Side-chain swaps in a minibinder against a DUF1826 domain-containing protein

The surface in question is a patch of helices and a short loop on a DUF1826 domain-containing protein from Sphingosinicellaceae, and the binder modelled against it is a helical minibinder of 63 residues. All structures and binding effects here are computed estimates that only experiments could confirm.

Target sequence: MSALARVADVLFPPITHVAMGPTPDVLGASDDPAINLAVWQRRLARALTAAAGEVLRRGTGEIRLSVAAEQAAVALAEALVAAGWPPVPVLVADVAELAQHAAARMKSPLVDLRLEIITGDACRKFHADYVGLRLITSYAGPGSQWLSNADAAALADGVALERLELRQLLAGEVALFKGKLLTDSPIIHRSPPIAGSGQRRLVLVINPAQMDCC

Starting binder sequence: MEKNMTNEELIKEIIKAYESIGDPNSSKAVVLKAFLKIIKKNGPKESPEFRQMLLSIYEYVKQ

Predicted structure:
Amino acid sequence: MSALARVADVLFPPITHVAMGPTPDVLGASDDPAINLAVWQRRLARALTAAAGEVLRRGTGEIRLSVAAEQAAVALAEALVAAGWPPVPVLVADVAELAQHAAARMKSPLVDLRLEIITGDACRKFHADYVGLRLITSYAGPGSQWLSNADAAALADGVALERLELRQLLAGEVALFKGKLLTDSPIIHRSPPIAGSGQRRLVLVINPAQMDCC
Amino acid sequence: MEKNMTNEELIKEIIKAYESIGDPNSSKAVVLKAFLKIIKKNGPKESPEFRQMLLSIYEYVKQ
């Protein structure tokens, strides 16, 4: 490690429990027990941004599906028509790709996906997910906010949020959040506050499908 | 820009685009097949929603 690299590490210490990278291969870091957040640092293609905008203009509410990942494209295309949302093939393709990534990481035969138009602050408190893994991305509007483990512990000890380093996912970034079922150190996060701003978000959440054990 | 194509003309162009794809497992082929199934299930509808679907798919194949 060079001397300049060590200076950067002293000034901006790396967050050792977070993996970030420019390709979807980074999502495999969720297999490492030391990692509770994996971020694929992607930017949305212009056509995908336009598709998200069309959904925000013409759609309402949410679409929920429980499907095998290889059926996600057909199921979402059908759900768009049934919900009266604009048919947006480039968005369907992207959701289907992310469903494949999610299913592979979650090792689940079915995934639950939710594509949601958000106008409020449904989850403004910092929290941990109960599920083992959650895939999340924003196709439009700001992404989830998150805290390092150190800052999450400080928040729990009563340190004011203004004294902590709040992190935020960018639109288009794809994150795998580890939750309580998979680790004792789940990633602490929240939805960004947008209530009253006039902003709308288009958010995809993919969870492992809940199987009835009884 | 969009021509004043009929729904029938749009469907024919979408089918042509799908048939020209060499790899049936490509993302574009998978998505087009999904929408062709919906066109078959819902056609022949004359609703504005059906036409908007055809136009959106046509724009996708032109990209």

Each trial makes swaps in the binder and compares the result with the parent sequence, meaning the best design so far. The first parent sequence is the starting binder, which the modelling cannot place on the target with confidence.

Problem 1. With F to Y at position 35 and I to M at position 38, is the binder predicted to hold the target more tightly?

Solution. Seemingly not; its predicted grip stays similar. These swaps add a hydroxyl and a more flexible chain to the binder's second helix, but its placement remains uncertain. The parent sequence stays.

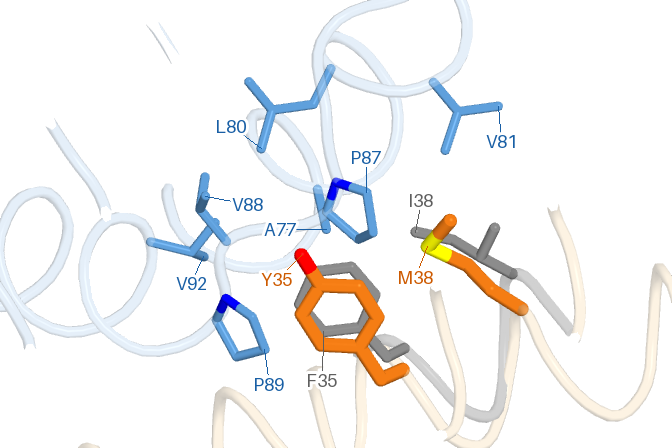
Y35 and M38 are shown near target A77, V81, P89 and V92, with old side chains gray, new ones orange and target residues blue. The close-ups each come from a single predicted structure, whose polar contacts are dashed; a bond that most other predictions lack is treated as absent in the text.

Problem 2. Is the interaction likely to be reinforced by M to F at position 53 and Q to R at position 63?

Solution. No, it is likely undermined. The third helix gains a rigid ring and the tail a positive charge, though without a reliable pose no contact explains the decline. Both swaps are dropped.

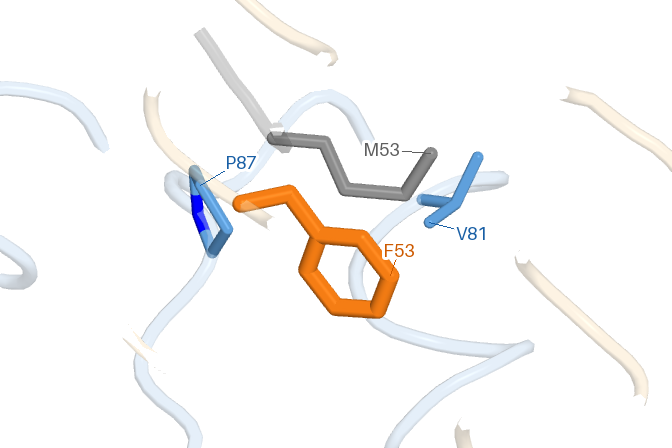
M to F at position 53 is shown with target V81 and P87.

Problem 3. Is the predicted effect on affinity of I to L at position 38 and K to E at position 41 positive, negative or null?

Solution. Negative, by prediction. One swap moves a branch point and the other reverses a charge, both in the second helix. The binder still has no settled position, and neither is kept.

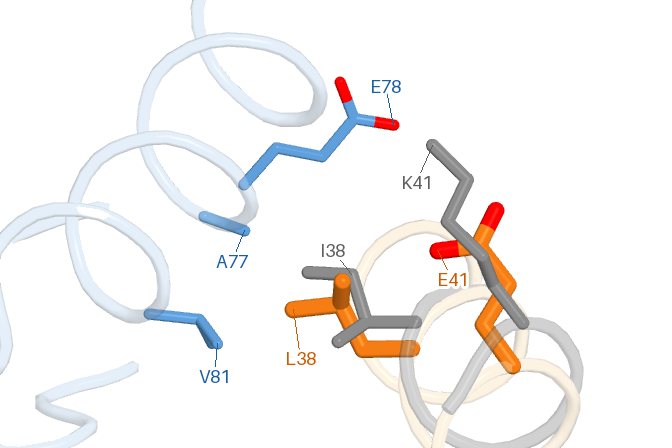
L38 and E41 are shown with target A77, E78 and V81.

Problem 4. Does E to Q at position 49 give a tighter modelled hold?

Solution. Seemingly not; the modelled grip is much the same. Removing this negative charge from the third helix leaves the docking unresolved, and the parent sequence stands.

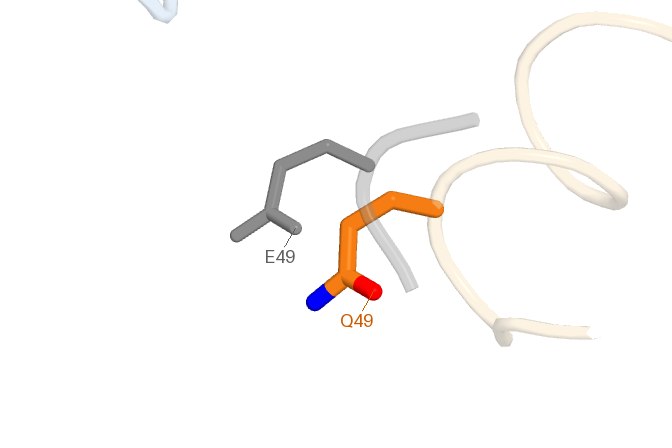
E to Q at position 49 is shown, with no target residue close enough to draw.

Problem 5. Are A to G at position 34 and K to V at position 41 likely to reinforce the interaction?

Solution. No, they likely weaken it. Glycine and valine both favor helices less than the residues they replace, which may unsettle the second helix, but there is no trustworthy pose to consult. Both are discarded.

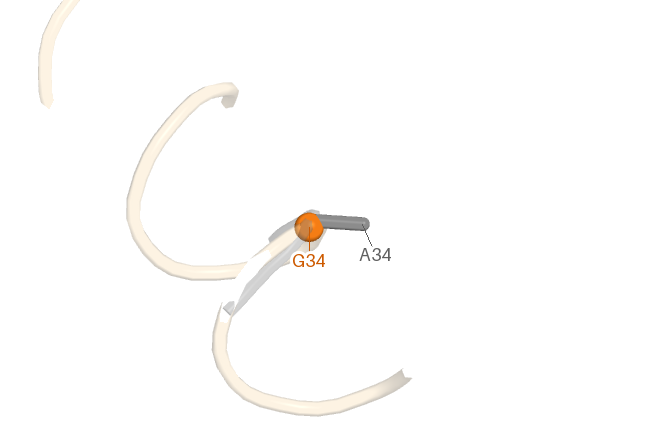
A to G at position 34 is shown in an overlay, with no target residue close enough to draw.

Problem 6. What is the computed effect on affinity of V to I at position 30 and Q to E at position 52?

Solution. Strongly positive in the computation, and a confident pose appears. In the binder's third helix, E52 forms a salt bridge with target R58 and rests against target P87. In the second helix, I30 just grazes target A73. The charge pair, which neutral glutamine cannot make, plausibly anchors the binder, although the swaps are not tested separately. Both enter the parent sequence.

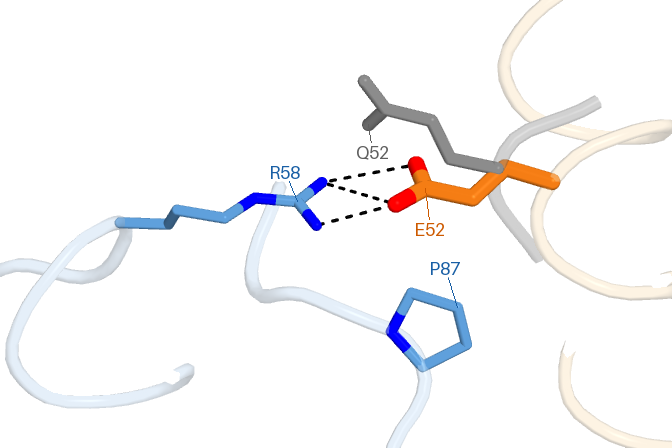
Q to E at position 52 is shown with target R58 and P87.

Problem 7. Is the variant with I to T at position 57 expected to hold on more tightly?

Solution. Seemingly yes, a tighter grip is expected. This third-helix residue only brushes target P89, before and after. Threonine is smaller and more polar, which may suit the rim of an interface, but the contacts do not explain the gain. T57 is carried forward.

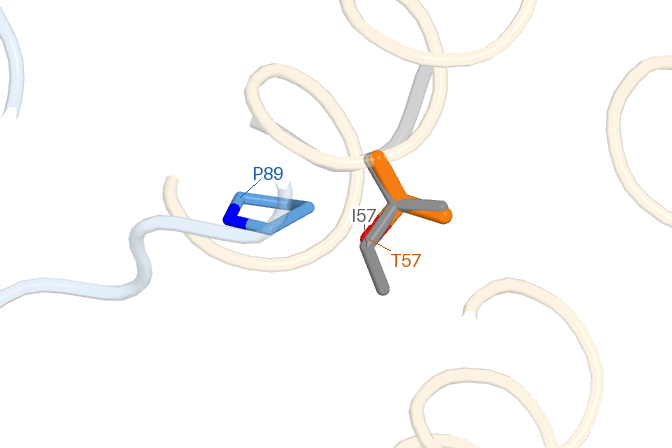
I to T at position 57 is shown with target P89.

Problem 8. Is the interaction likely to be reinforced by I to L at position 11 and F to Y at position 35?

Solution. Yes, likely reinforced. Position 11, in the first helix, has no lasting contact with the target in either form. Y35 lies against target A77, P89 and V92 as the phenylalanine does, so a ring still covers this nonpolar patch. The benefit could come from the hydroxyl or from the binder's own packing; Y35 brings no evident gain in trial 1, with another partner swap and no settled pose. Both swaps are kept.

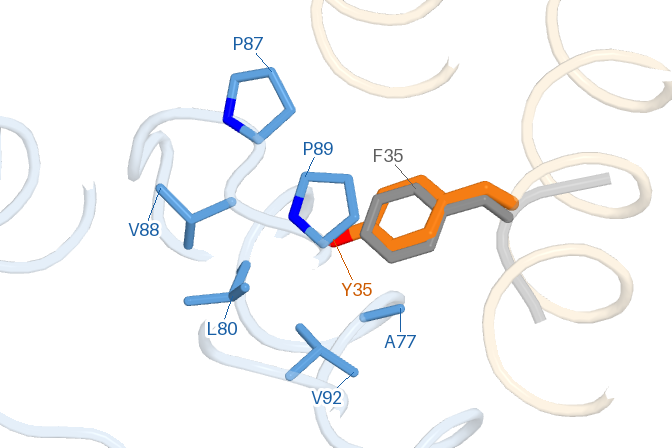
F to Y at position 35 is shown with target A77, P89, V92 and their neighbors.

Problem 9. Are I to L at position 38 and Q to K at position 63 predicted to be positive, negative or null for affinity?

Solution. The prediction is negative. Binder L38 keeps the isoleucine's contacts with target A77 and E78 but loses V81. At the tail, K63 still skims target A47 but no longer reaches V90. Leucine's shape may fit less well, or a charge may be unwelcome beside these nonpolar residues. The parent sequence is unchanged.

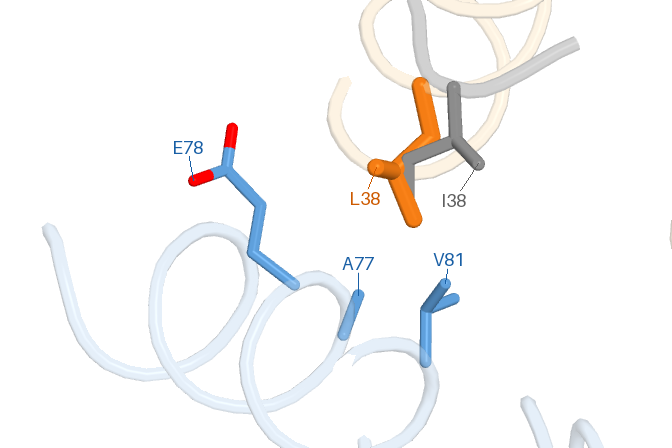
I to L at position 38 is shown with target A77, E78 and V81.

Problem 10. With A to S at position 34 and Y to H at position 60, does the modelled binder hold on more tightly?

Solution. Seemingly not; its modelled grip loosens greatly, and the pose becomes uncertain. In the parent sequence, binder A34 sits against target V74, and binder Y60 covers target P89 and V90. Both swaps bring more polarity to greasy surfaces, and histidine also offers a smaller ring, so either could be responsible. Neither is kept.

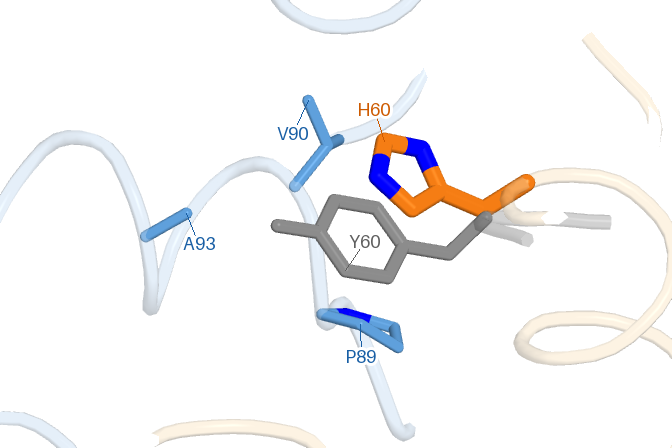
Y to H at position 60 is shown in an overlay with target P89, V90 and A93.

Problem 11. Are M to S at position 1 and Q to M at position 63 likely to strengthen the interaction?

Solution. Yes, they likely do. Position 1 makes no steady contact either way. Binder M63 nestles against target A47 and V90, which the glutamine only grazes, though binder V31 loses its contact with target V92. A flexible nonpolar tail residue is the more plausible source of the gain, and both swaps join the parent sequence.

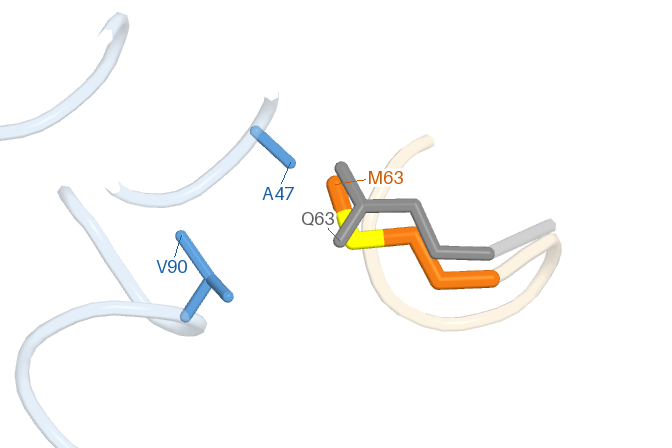
Q to M at position 63 is shown with target A47 and V90.

Problem 12. How do Y to R at position 35 and P to L at position 44 affect computed affinity?

Solution. The computed effect is strongly negative, and the binder can no longer be placed reliably. Arginine puts a charge where the ring covers target A77, P89 and V92, probably a costly exchange. Binder P44 has no steady target contact, but losing a loop proline could also disturb the fold. Both swaps are dropped.

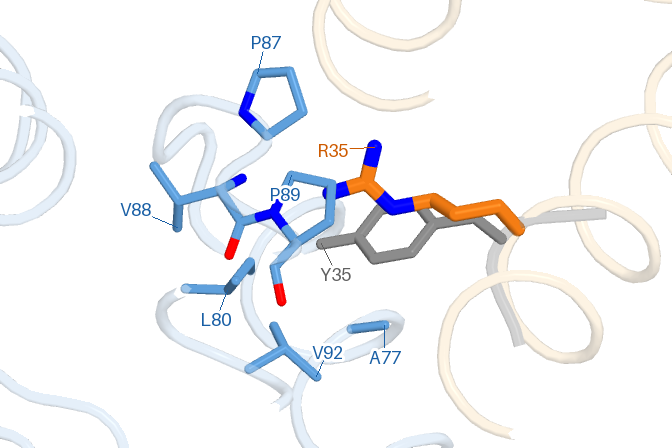
Y to R at position 35 is shown in an overlay with target A77, P89, V92 and their neighbors.

Problem 13. Does K to H at position 37 tighten the predicted hold?

Solution. Seemingly not; the predicted grip stays similar. The second-helix lysine forms a salt bridge with target E78, and histidine replaces it with a hydrogen bond to the same residue. A full charge pair therefore appears unnecessary here. The parent sequence retains K37.

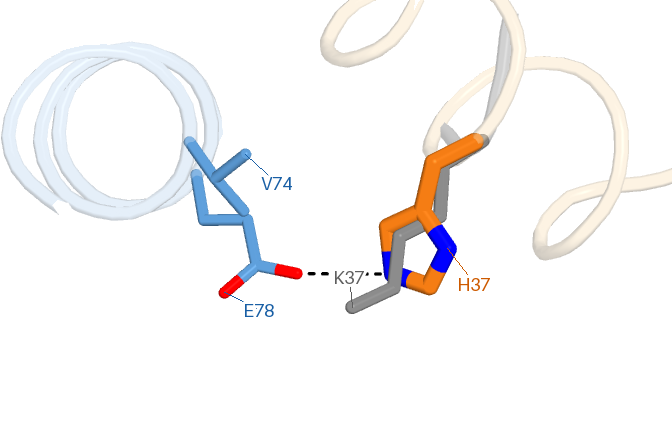
K to H at position 37 is shown with target V74 and E78.

Problem 14. Is the interaction likely to be reinforced by Y to E at position 35 and I to P at position 38?

Solution. No, it is likely undermined severely, and no dependable pose remains. Glutamate brings a charge to the nonpolar patch under binder Y35. Proline removes the side chain lying on target A77, E78 and V81, and tends to break helices. Either could suffice, and both are discarded.

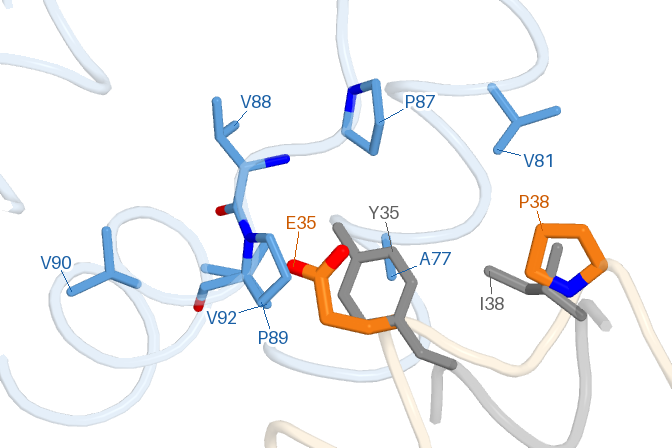
E35 and P38 are shown in an overlay with target A77, V81, P89 and V92.

Problem 15. Is the expected effect on affinity of M to Q at position 53 and Y to F at position 60 positive, negative or null?

Solution. It is expected to be negative. Binder Q53 brushes target V81 and P87 as methionine does, and F60 matches the tyrosine's contacts with target P89, V90 and A93. The unchanged contacts give no explanation, though a polar amide near nonpolar residues or the missing hydroxyl might matter. The parent sequence stays.

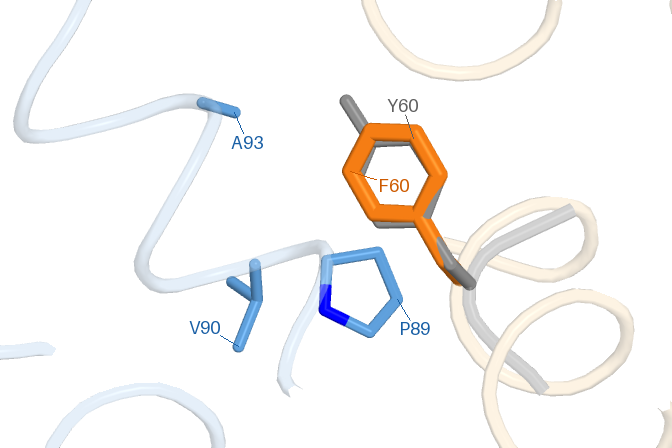
Y to F at position 60 is shown with target P89, V90 and A93.

Problem 16. With I to F at position 30 and E to D at position 52, is a tighter hold predicted?

Solution. Seemingly not; the predicted grip loosens sharply. Yet binder D52 keeps the salt bridge to target R58 and the contact with P87, while F30 grazes target E70 as well as A73. The shorter acid may strain the pairing, or the ring may be too bulky, but the contacts do not account for so large a fall. Neither swap is kept.

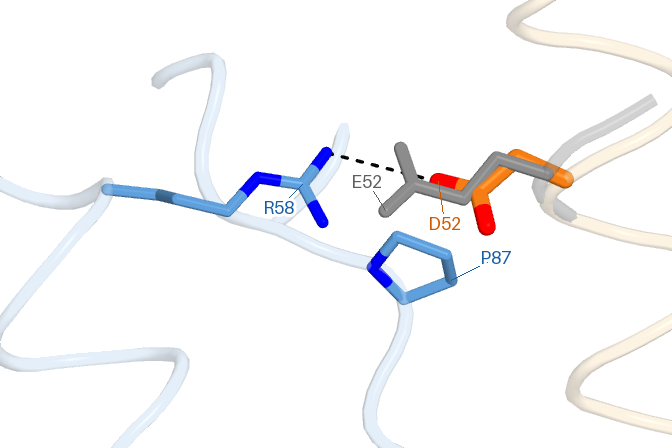
E to D at position 52 is shown with target R58 and P87.

Problem 17. Are I to V at position 38 and M to I at position 53 likely to reinforce the interaction?

Solution. Yes, likely reinforced. Binder V38 stays on target A77 and E78 while giving up V81, so losing V81 is probably not the whole explanation for trial 9. Binder I53 also leaves V81 but settles against P87. Elsewhere, binder A34 gains target A73 and binder K37 gains V74, while the K37 salt bridge to E78 disappears, Y60 leaves A93 and M63 leaves V90. These compact, branched side chains may let the helices reseat slightly. Both are kept.

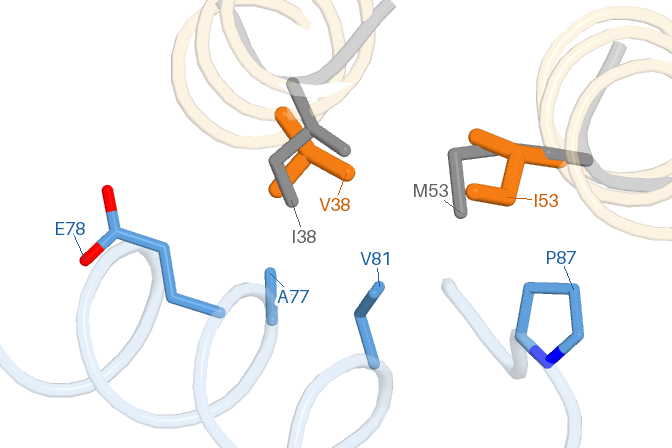
V38 and I53 are shown with target A77, E78, V81 and P87.

The design from trial 17 is the best overall, with a confident modelled interface and far better predicted binding than the start. It carries S1, L11, I30, Y35, V38, E52, I53, T57 and M63.

Final binder sequence: SEKNMTNEELLKEIIKAYESIGDPNSSKAIVLKAYLKVIKKNGPKESPEFREILLSTYEYVKM

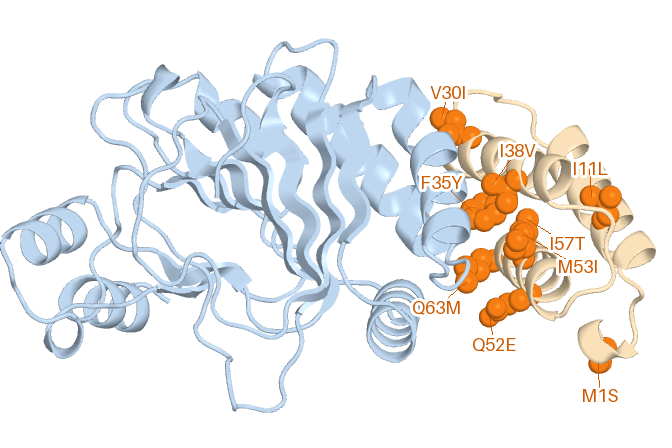
The whole final complex is shown with the target pale blue, the binder pale orange and side chains that differ from the start as orange spheres.

The predictions favor a mostly nonpolar face with a well-placed acid. On the binder's second helix, they favor an aromatic ring at position 35 over target A77, P89 and V92, flanked by small nonpolar residues: V31 on target P89 and A93, A34 on A73 and V74, and V38 on A77 and E78. Binder K37 leans on target V74, and its salt bridge appears dispensable. On the third helix, they favor glutamate at position 52 to pair with target R58, despite the like charge of target E54 nearby. Binder I53 and S56 lie on target P87, S56 also meets P89, and Y60 covers P89 and V90. At the tail, they favor methionine against target A47.

The predictions disfavor variants with a charge at position 35, a positive charge at 63, leucine or proline at 38, glycine or serine at 34, phenylalanine or glutamine at 53, a replacement for tyrosine at 60, or phenylalanine at 30 together with aspartate at 52. Each of these swaps is tested alongside another, so the individual cautions remain inferences.